A binder for this site on the bacterial site-specific tyrosine recombinase XerC has to cover a largely helical patch of alanines, leucines and isoleucines while also accommodating the amides and charges around it. Burying greasy surface is favorable, but burying a polar group without a partner is costly.

The target sequence is: MKIGNEALVIARHIADFLNTYAPSQKTASMHTLKSYQTSLALYISFLEAIKGITQTSLNRKCFERPFVEEWLGWLAAIRGCRPETCNNRLASLRVFLKYLGSRDIQFLYLFNDACSIDRRKYQKKKVEGLSRDAVAGRSRASNTI

The starting binder, a 68-residue miniprotein, is: MEIEEKLYEIMKKIWEEVYGDDEDEEEFEEIFKKAAEVVEKTLGGNISDTLLLLIFAVFFIELIEKEQ

Here is the predicted structure of the unmutated complex.
């Protein structure tokens, strides 16, 4: 059994991010660090459970826009994550991808990909209005379905 | 196979790649245990098996390189 060469490269950046970079940031808190850990763990779990990607096959394409979009759908539909939580998970992934691109230019396009994802109306102001409409819509949806 | 057994098997193969035949079982066990401690500190308890394995391998390799 073998660990893929690029999988190990990416894993080294994940380890450095979680163990060294993120804790050294003045904005770091125990909550923020756990959020990064959880978000990355969920991403890798998604890759394994849904895409069949393991330590032998993980590579940069696994972090491209289509995968990230599918992951957000999985968070919502399968993990039951609310829109605010999905936004936070995506933000955590983007922080890691920004770090990754800063350490290795070949990966920088992944950060740009993640930032290009349609926000899907996860904005707090829009989400608050949708949240009110979603509550009312849940009642209306029950009446119309 | 449980993740602990998978980790042990994979790290053993990495060890053998670095040192050829397995020479020092006690040193392997010590480094394996050290890597486990660092992984738990870094990732906590709720992680994917794939992420655990990858991060474990990173720290295990770093510890081997440090001891050299």
């Amino acid at each position: 059994m073998k660990i893929g060469n690029e999988a190990l490269v990416i894993a080294r950046h994940i380890a450095d991010f979680l163990n060294t970079y993120a804790p050294s940031q003045k904005t770091a808190s125990m909550h923020t660090l756990k959020s990064y850990q959880t978000s990355l763990a969920l991403y890798i779990s998604f890759l394994e459970a849904i895409k069949g990607i393991t330590q032998t096959s993980l590579n940069r394409k696994c972090f491209e826009r289509p995968f990230v979009e599918e992951w957000l759908g999985w968070l919502a539909a399968i993990r039951g994550c609310r829109p605010e939580t999905c936004n936070n998970r995506l933000a955590s992934l983007r922080v890691f991808l920004k770090y990754l691109g800063s350490r290795d230019i070949q990966f920088l396009y992944l950060f740009n990909d993640a930032c290009s994802i349609d926000r899907r109306k996860y904005q707090k102001k829009k989400v608050e209005g949708l949240s009110r409409d979603a509550v009312a819509g849940r009642s209306r949806a029950s009446n119309t379905i | 196979m449980e993740i602990e057994e998978k980790l042990y098997e994979i790290m053993k193969k990495i060890w053998e790649e670095v040192y050829g035949d397995d020479e020092d079982e006690e040193e392997f066990e010590e480094i394996f245990k050290k890597a486990a401690e660092v992984v738990e500190k870094t990732l906590g308890g709720n992680i994917s098996d794939t992420l655990l394995l990858l991060i474990f391998a990173v720290f295990f390799i770093e510890l081997i390189e440090k001891e050299q």

All structures and changes in binding described here are computed by a model that judges predicted interfaces, and none is measured. At the start, the binder's third helix lies across the hydrophobic patch, while Thr42 on its second helix hydrogen-bonds to the target's Asn19. Each candidate carries substitutions in the binder and is compared with the template, the best design up to that point.

What does Leu43→Gln do in the second helix? The modelled interface deteriorates sharply, and no reliable pose emerges. Leu43 only grazes the target's Leu18 and Gln37, so lost contact explains little. Its hydrophobic side chain may instead support the binder's own fold.

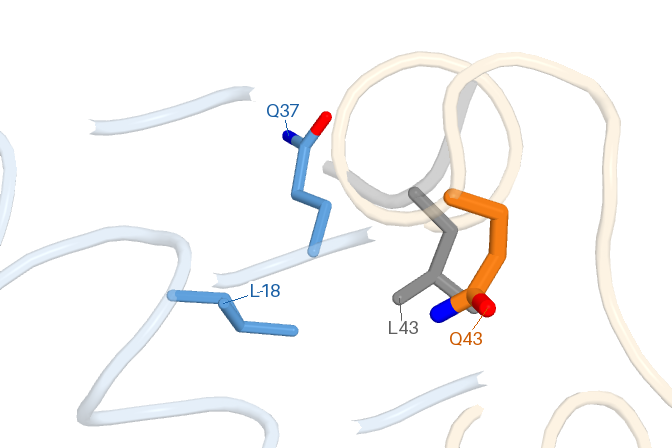
Leu43→Gln beside the target's Leu18 and Gln37, with the old side chain in gray, the new one in orange and target residues in blue. Throughout, dashed lines are the polar contacts of just the one model drawn; the description keeps to bonds found in a majority of the models.

How does Ser48→Ala + Leu51→Val + Glu62→Val fare? It is predicted to bind far more weakly, with no convincing placement. In the template, loop residue Ser48 touches the target's Ser45, and Leu51 in the third helix sits against its Ile14, Ala41 and Ile44. A shorter valine could leave that patch underfilled, outweighing any relief from removing Glu62's charge near the target's Asp16.

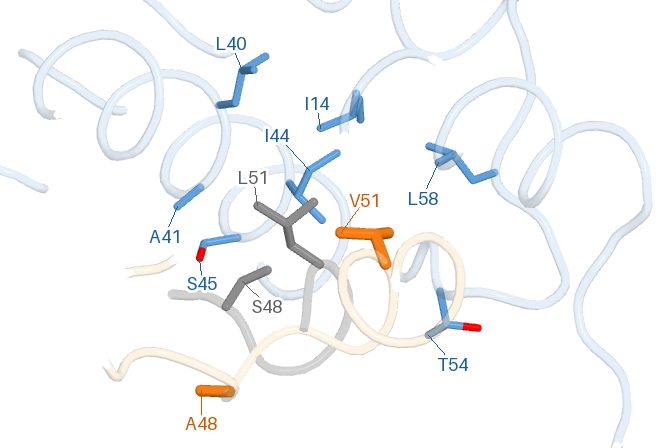
Leu51→Val and Ser48→Ala laid onto the template's pose, near the target's Ile14, Ala41, Ile44 and Ser45.

What about Phe59→Asp in the third helix? The modelled interface deteriorates. The ring rests on the target's Ala15 and Asn19, whereas aspartate only brushes Asn19. A small, charged group is probably poor cover for the alanine's methyl.

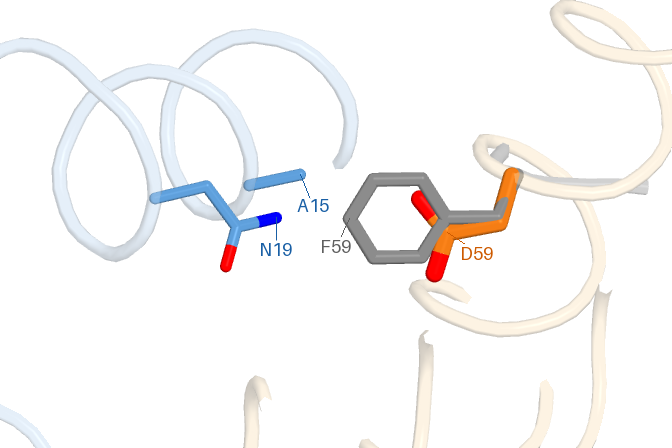
Phe59→Asp with the target's Ala15 and Asn19.

Where does Asn46→Val + Leu51→His + Glu62→Pro lead? Predicted binding is much weaker, and the pose becomes uncertain. Asn46, in the loop, has no lasting target contact to lose. Histidine brings a polar ring to Leu51's hydrophobic patch, and proline can disrupt the third helix, so either could be responsible.

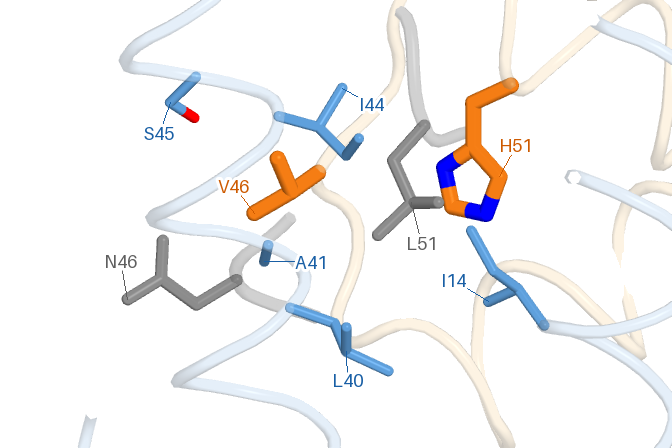
Leu51→His and Asn46→Val laid onto the template's pose, near the target's Ile14, Ala41, Ile44 and Ser45.

What comes of Val38→Lys + Leu53→Thr + Ile61→Glu? The modelled interface improves, and this candidate becomes the template. In the third helix, position 61 trades contact with the target's Leu8 for a salt bridge to its Arg12, while Thr53 keeps the target's Gln55 and lets go of Ile3. Position 38 stays off the interface. The salt bridge is a plausible source of the gain, though it is not isolated. Elsewhere, the binder's Ile47 and Phe59 lose the target's Ala41 and Asn19, respectively, and its Asp49 comes near the like-charged Glu48.

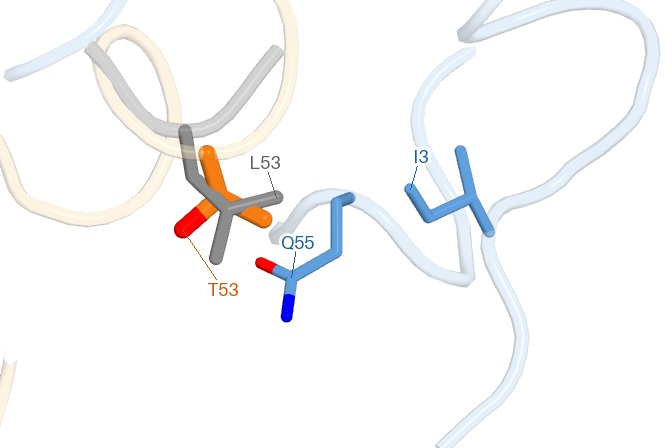
Leu53→Thr with the target's Ile3 and Gln55.

Does Lys12→Arg in the first helix matter? The candidate is predicted to bind more tightly and takes over as the template. Neither side chain holds a steady contact with the target, and the binder's Ile55 even loses touch with the target's Ala15. The contacts do not explain this gain.

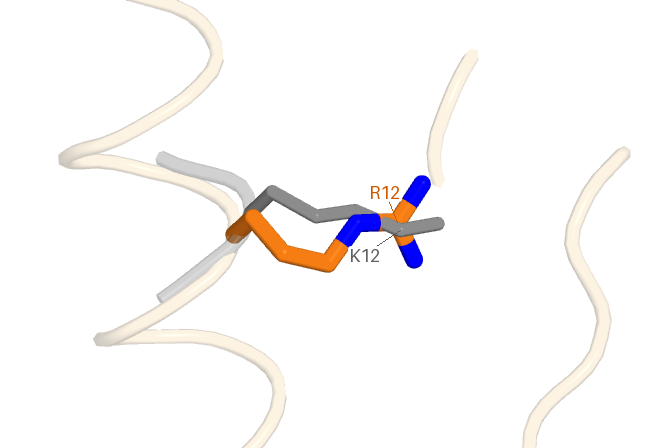
Lys12→Arg, with no target residue close enough to draw.

How does Glu2→Thr + Ile10→Glu + Glu62→Arg compare? Predicted binding is essentially unchanged, so the template stays. Arg62 turns a repulsion with the target's Asp16 into a salt bridge. In the first helix, position 10 moves from the target's Ile3 to Met1, and position 2 remains out of contact. The binder's Ile55 regains the target's Ala15, but Phe59 loses it, and Thr42 packs less against the target's Asn19. Gains and losses may cancel.

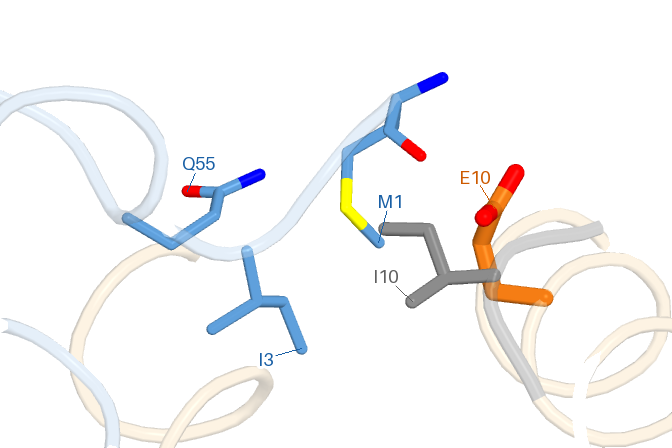
Ile10→Glu with the target's Met1, Ile3 and Gln55.

What happens with Ile10→Leu + Ser48→Arg + Glu61→Phe? The modelled interface deteriorates badly, and the binder shifts. Phe61 gives up the salt bridge to the target's Arg12, and Leu10 leaves the target's Ile3 to skim Met1. Arg48 hydrogen-bonds to the target's Ser45 but approaches its positive Arg79. The second helix also loses hydrogen bonds to the target's Asn19 and Gln37, so the damage is widely spread.

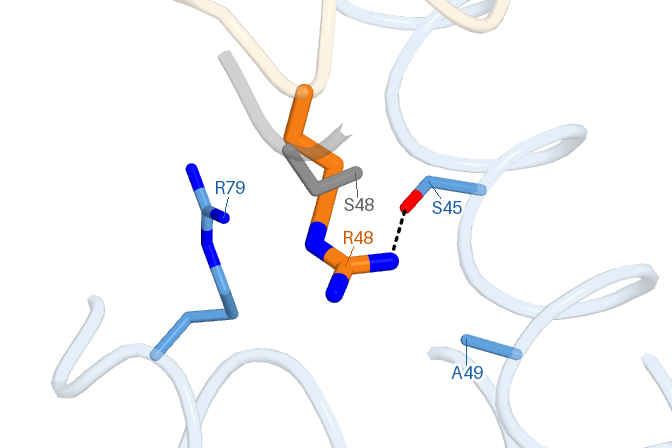
Ser48→Arg with the target's Ser45, Ala49 and Arg79, the old binder laid onto the new pose.

What is the effect of Thr50→Arg, early in the third helix? Binding is predicted to be far weaker, with no dependable pose. Thr50 nestles against the target's Ile44 and Thr54 and hydrogen-bonds to Glu48 through both side chain and backbone. Arginine might seem a natural partner for glutamate, but it probably cannot reproduce that close fit.

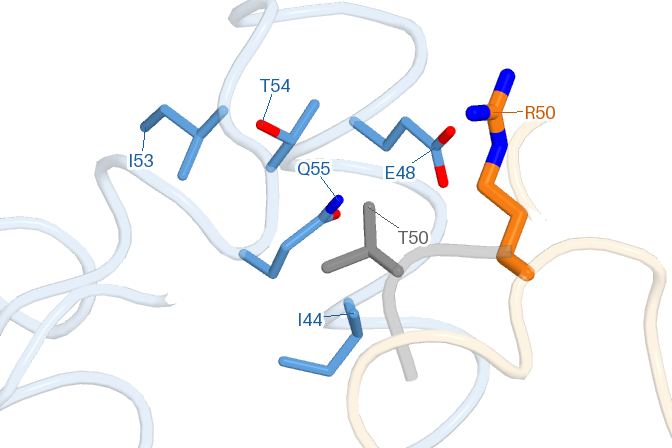
Thr50→Arg laid onto the template's pose, among the target's Ile44, Glu48, Ile53, Thr54 and Gln55.

And Thr42→Gln + Asp49→Tyr + Glu61→Pro? The modelled interface deteriorates greatly, leaving the binder without a settled position. Thr42 normally contacts the target's Leu18 and hydrogen-bonds to Asn19 and Gln37, an arrangement that a longer glutamine may upset. Pro61 removes the partner for the target's Arg12 and may bend the helix. Any benefit from removing Asp49's charge near the target's Glu48 is hidden.

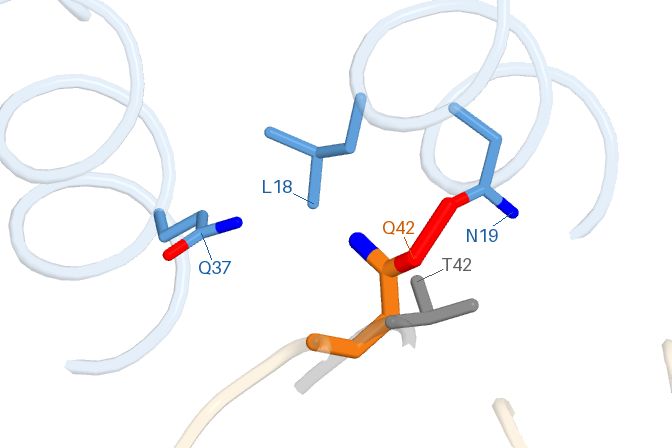
Thr42→Gln with the target's Leu18, Asn19 and Gln37.

How does Asp49→Arg + Ile55→Tyr + Glu61→Asp turn out? It is predicted to bind much more weakly. Asp61 preserves the salt bridge to the target's Arg12, but Arg49 hardly reaches its Glu48. Tyr55, in the middle of the third helix, leaves the target's Ala11 and Ile14 for Ala15 and a hydrogen bond to Asn19. New contacts with the target's Met1 accompany losses at Ile3, Asn19 and Gln37. Added polar contacts may be poor compensation for disturbed hydrophobic packing.

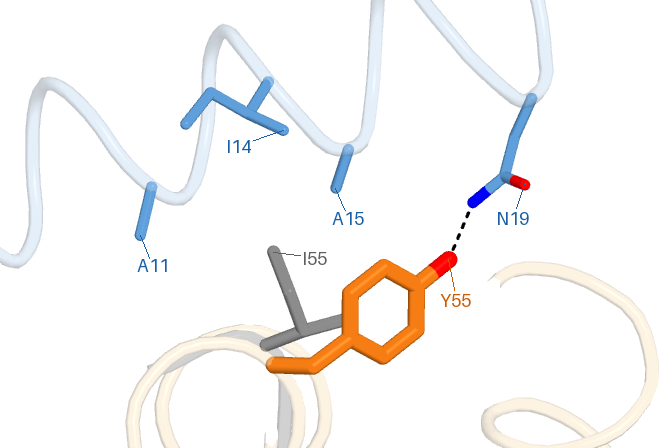
Ile55→Tyr with the target's Ala11, Ile14, Ala15 and Asn19.

What follows from Thr50→Tyr + Thr53→Asn + Ile55→Phe? Predicted binding falls steeply, and the model cannot place the binder with confidence. Tyrosine replaces the compact partner of the target's Glu48, asparagine alters the side chain lying against its Gln55, and phenylalanine puts a ring by its Ala11 and Ile14. Crowding is a reasonable guess, though no single substitution can be blamed.

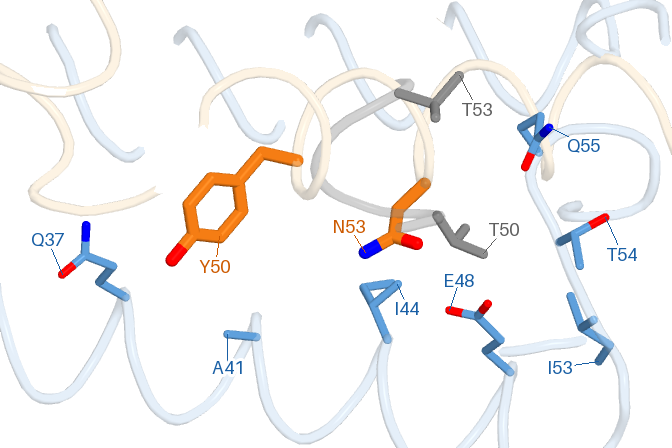
Thr50→Tyr and Thr53→Asn laid onto the template's pose, near the target's Ile44, Glu48, Thr54 and Gln55.

Does Leu43→Glu + Ser48→Ala + Leu51→Ile change the picture? The modelled interface deteriorates severely, with no trustworthy pose. Leu43, whose backbone hydrogen-bonds to the target's Gln37 in this template, again gives way to a polar residue. Ala48 lacks the hydroxyl beside the target's Ser45, and Ile51 branches differently against its Ala41 and Ile44. Since glutamine at 43 was damaging alone, glutamate there might suffice to explain this.

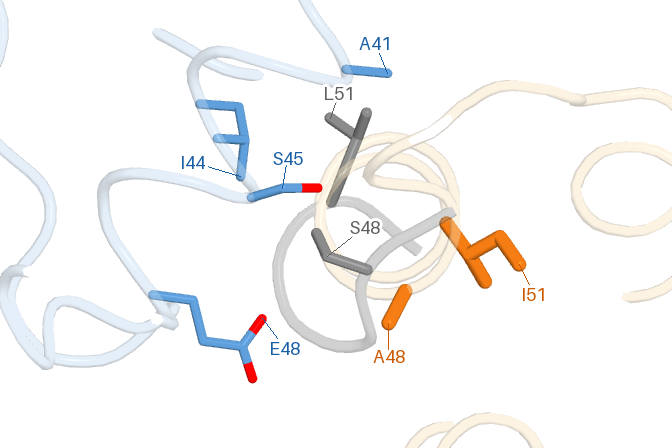
Leu51→Ile and Ser48→Ala laid onto the template's pose, near the target's Ala41, Ile44, Ser45 and Glu48.

What does Ile3→Leu do at the start of the first helix? This candidate is predicted to bind more weakly. Neither isomer makes sustained contact with the target, so the interface offers no explanation.

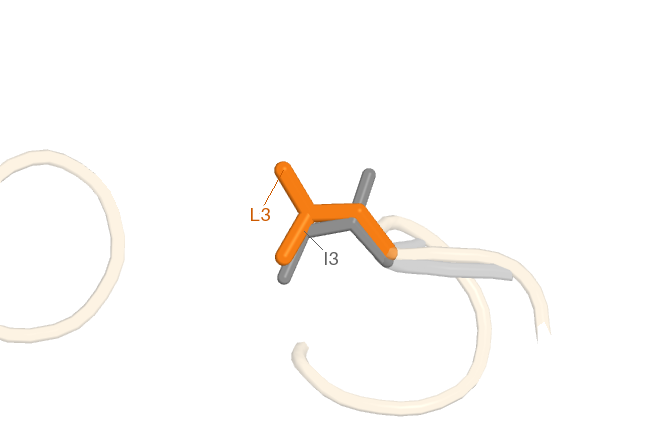
Ile3→Leu in the binder, with no target residue within drawing range.

Where does Thr50→Ser + Leu51→Lys + Leu54→Glu land? Far weaker binding is predicted, and no clear pose is found. Serine keeps a hydroxyl but loses threonine's methyl near the target's Ile44. Leu51 covers the target's Ala41 and Ile44, and Leu54 its Ala7, Ala11 and Gln55. Burying two charges on this largely nonpolar surface is likely to be expensive.

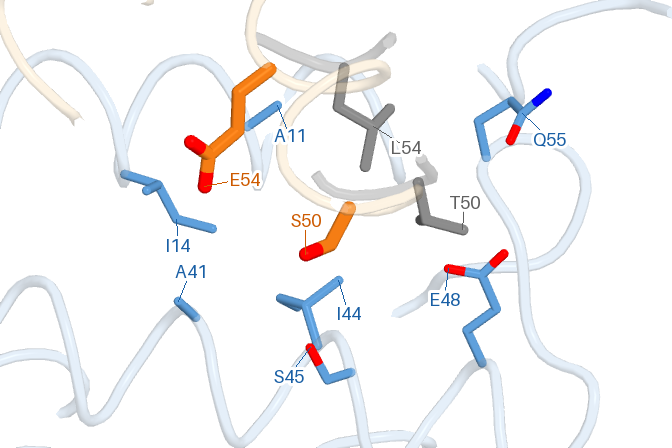
Leu54→Glu and Thr50→Ser laid onto the template's pose, near the target's Ala11, Ile14, Ile44, Glu48 and Gln55.

What about Asp24→Ser + Glu27→Leu + Ile55→Met? The modelled interface improves, making this the new template. Met55 keeps the target's Ala11 and Ile14 and adds Ala15, perhaps because a flexible, unbranched chain follows the surface better than isoleucine or a ring. Positions 24 and 27, in a loop and the second helix, stay clear of the target, but removing their two negative charges could also contribute.

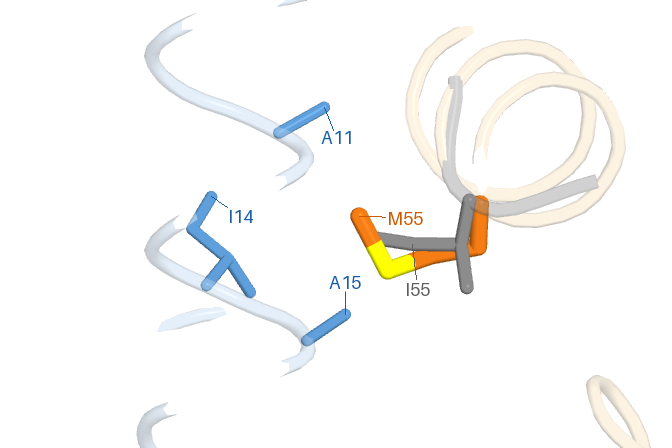
Ile55→Met with the target's Ala11, Ile14 and Ala15.

How does Met11→Leu in the first helix fare? Predicted binding weakens drastically, and the pose is no longer credible. Met11 has no stable target contact, so any explanation is indirect, perhaps a change in how the binder's helices fit together.

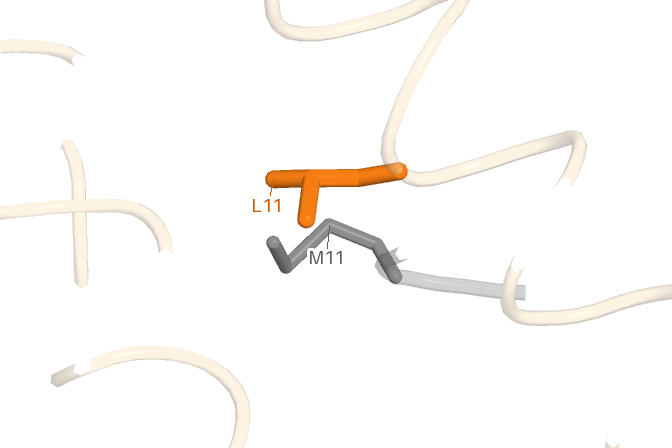
Met11→Leu, with no target residue near enough to show.

What results from Ile10→Glu + Leu43→Ile + Phe56→Tyr? The modelled interface deteriorates. Glu10 retains the target's Met1 but loses Ile3. Position 43 still only grazes the target, and position 56 in the third helix stays out of contact. The binder's Glu62 is no longer close to the target's Asp16, yet that brings no net gain. Glu10 also appeared in a candidate with unchanged predicted binding, so the cause remains uncertain.

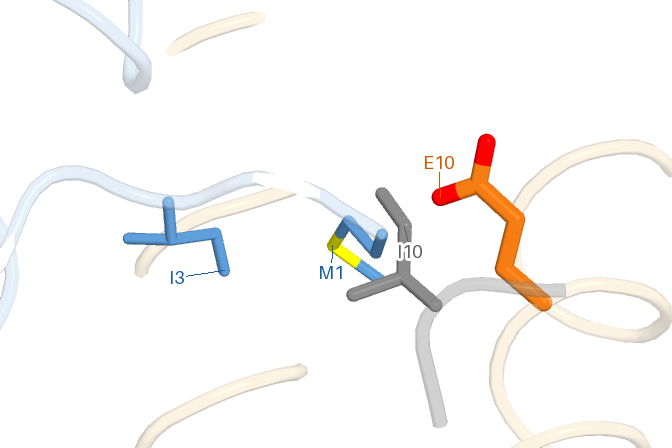
Ile10→Glu with the target's Met1 and Ile3.

The best design carries Lys12→Arg + Asp24→Ser + Glu27→Leu + Val38→Lys + Leu53→Thr + Ile55→Met + Ile61→Glu. It has a confidently modelled interface and is predicted to bind far more tightly than the starting binder.

Its sequence is: MEIEEKLYEIMRKIWEEVYGDDESEELFEEIFKKAAEKVEKTLGGNISDTLLTLMFAVFFEELIEKEQ

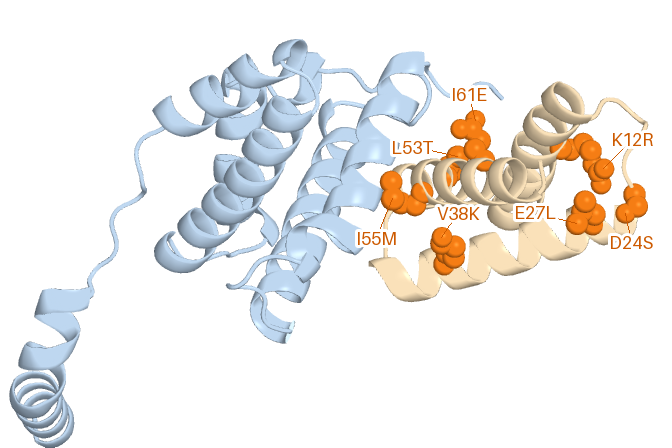
The final complex, with the target in pale blue, the binder in pale orange and side chains that differ from the start as orange spheres.

For this target, the predictions favor a hydrophobic helix face: the binder's Leu51 on the target's Ala41 and Ile44, Leu54 on Ala7 and Ala11, flexible Met55 across Ala11, Ile14 and Ala15, Val58 on Ala11 and Arg12, and Phe59 on Ala15. The binder's Ile10 covers the target's Met1 and Ile3. Around this core, they favor small hydroxyl-bearing residues, with Thr42 at the target's Asn19, Ser48 at Ser45, Thr50 at Glu48 and Thr53 at Gln55, plus Glu61 opposite the target's Arg12.

They disfavor charge on the hydrophobic face, bulk at binder position 50, rings at 55, polar residues at 43 and prolines in the third helix, although several of these lessons rest on combined substitutions. The binder's Asp49 and Glu62 still face like charges, and no candidate that replaced either improved the modelled interface. Even conservative substitutions away from the target deserve care, as the predicted losses at the binder's Ile3 and Met11 show.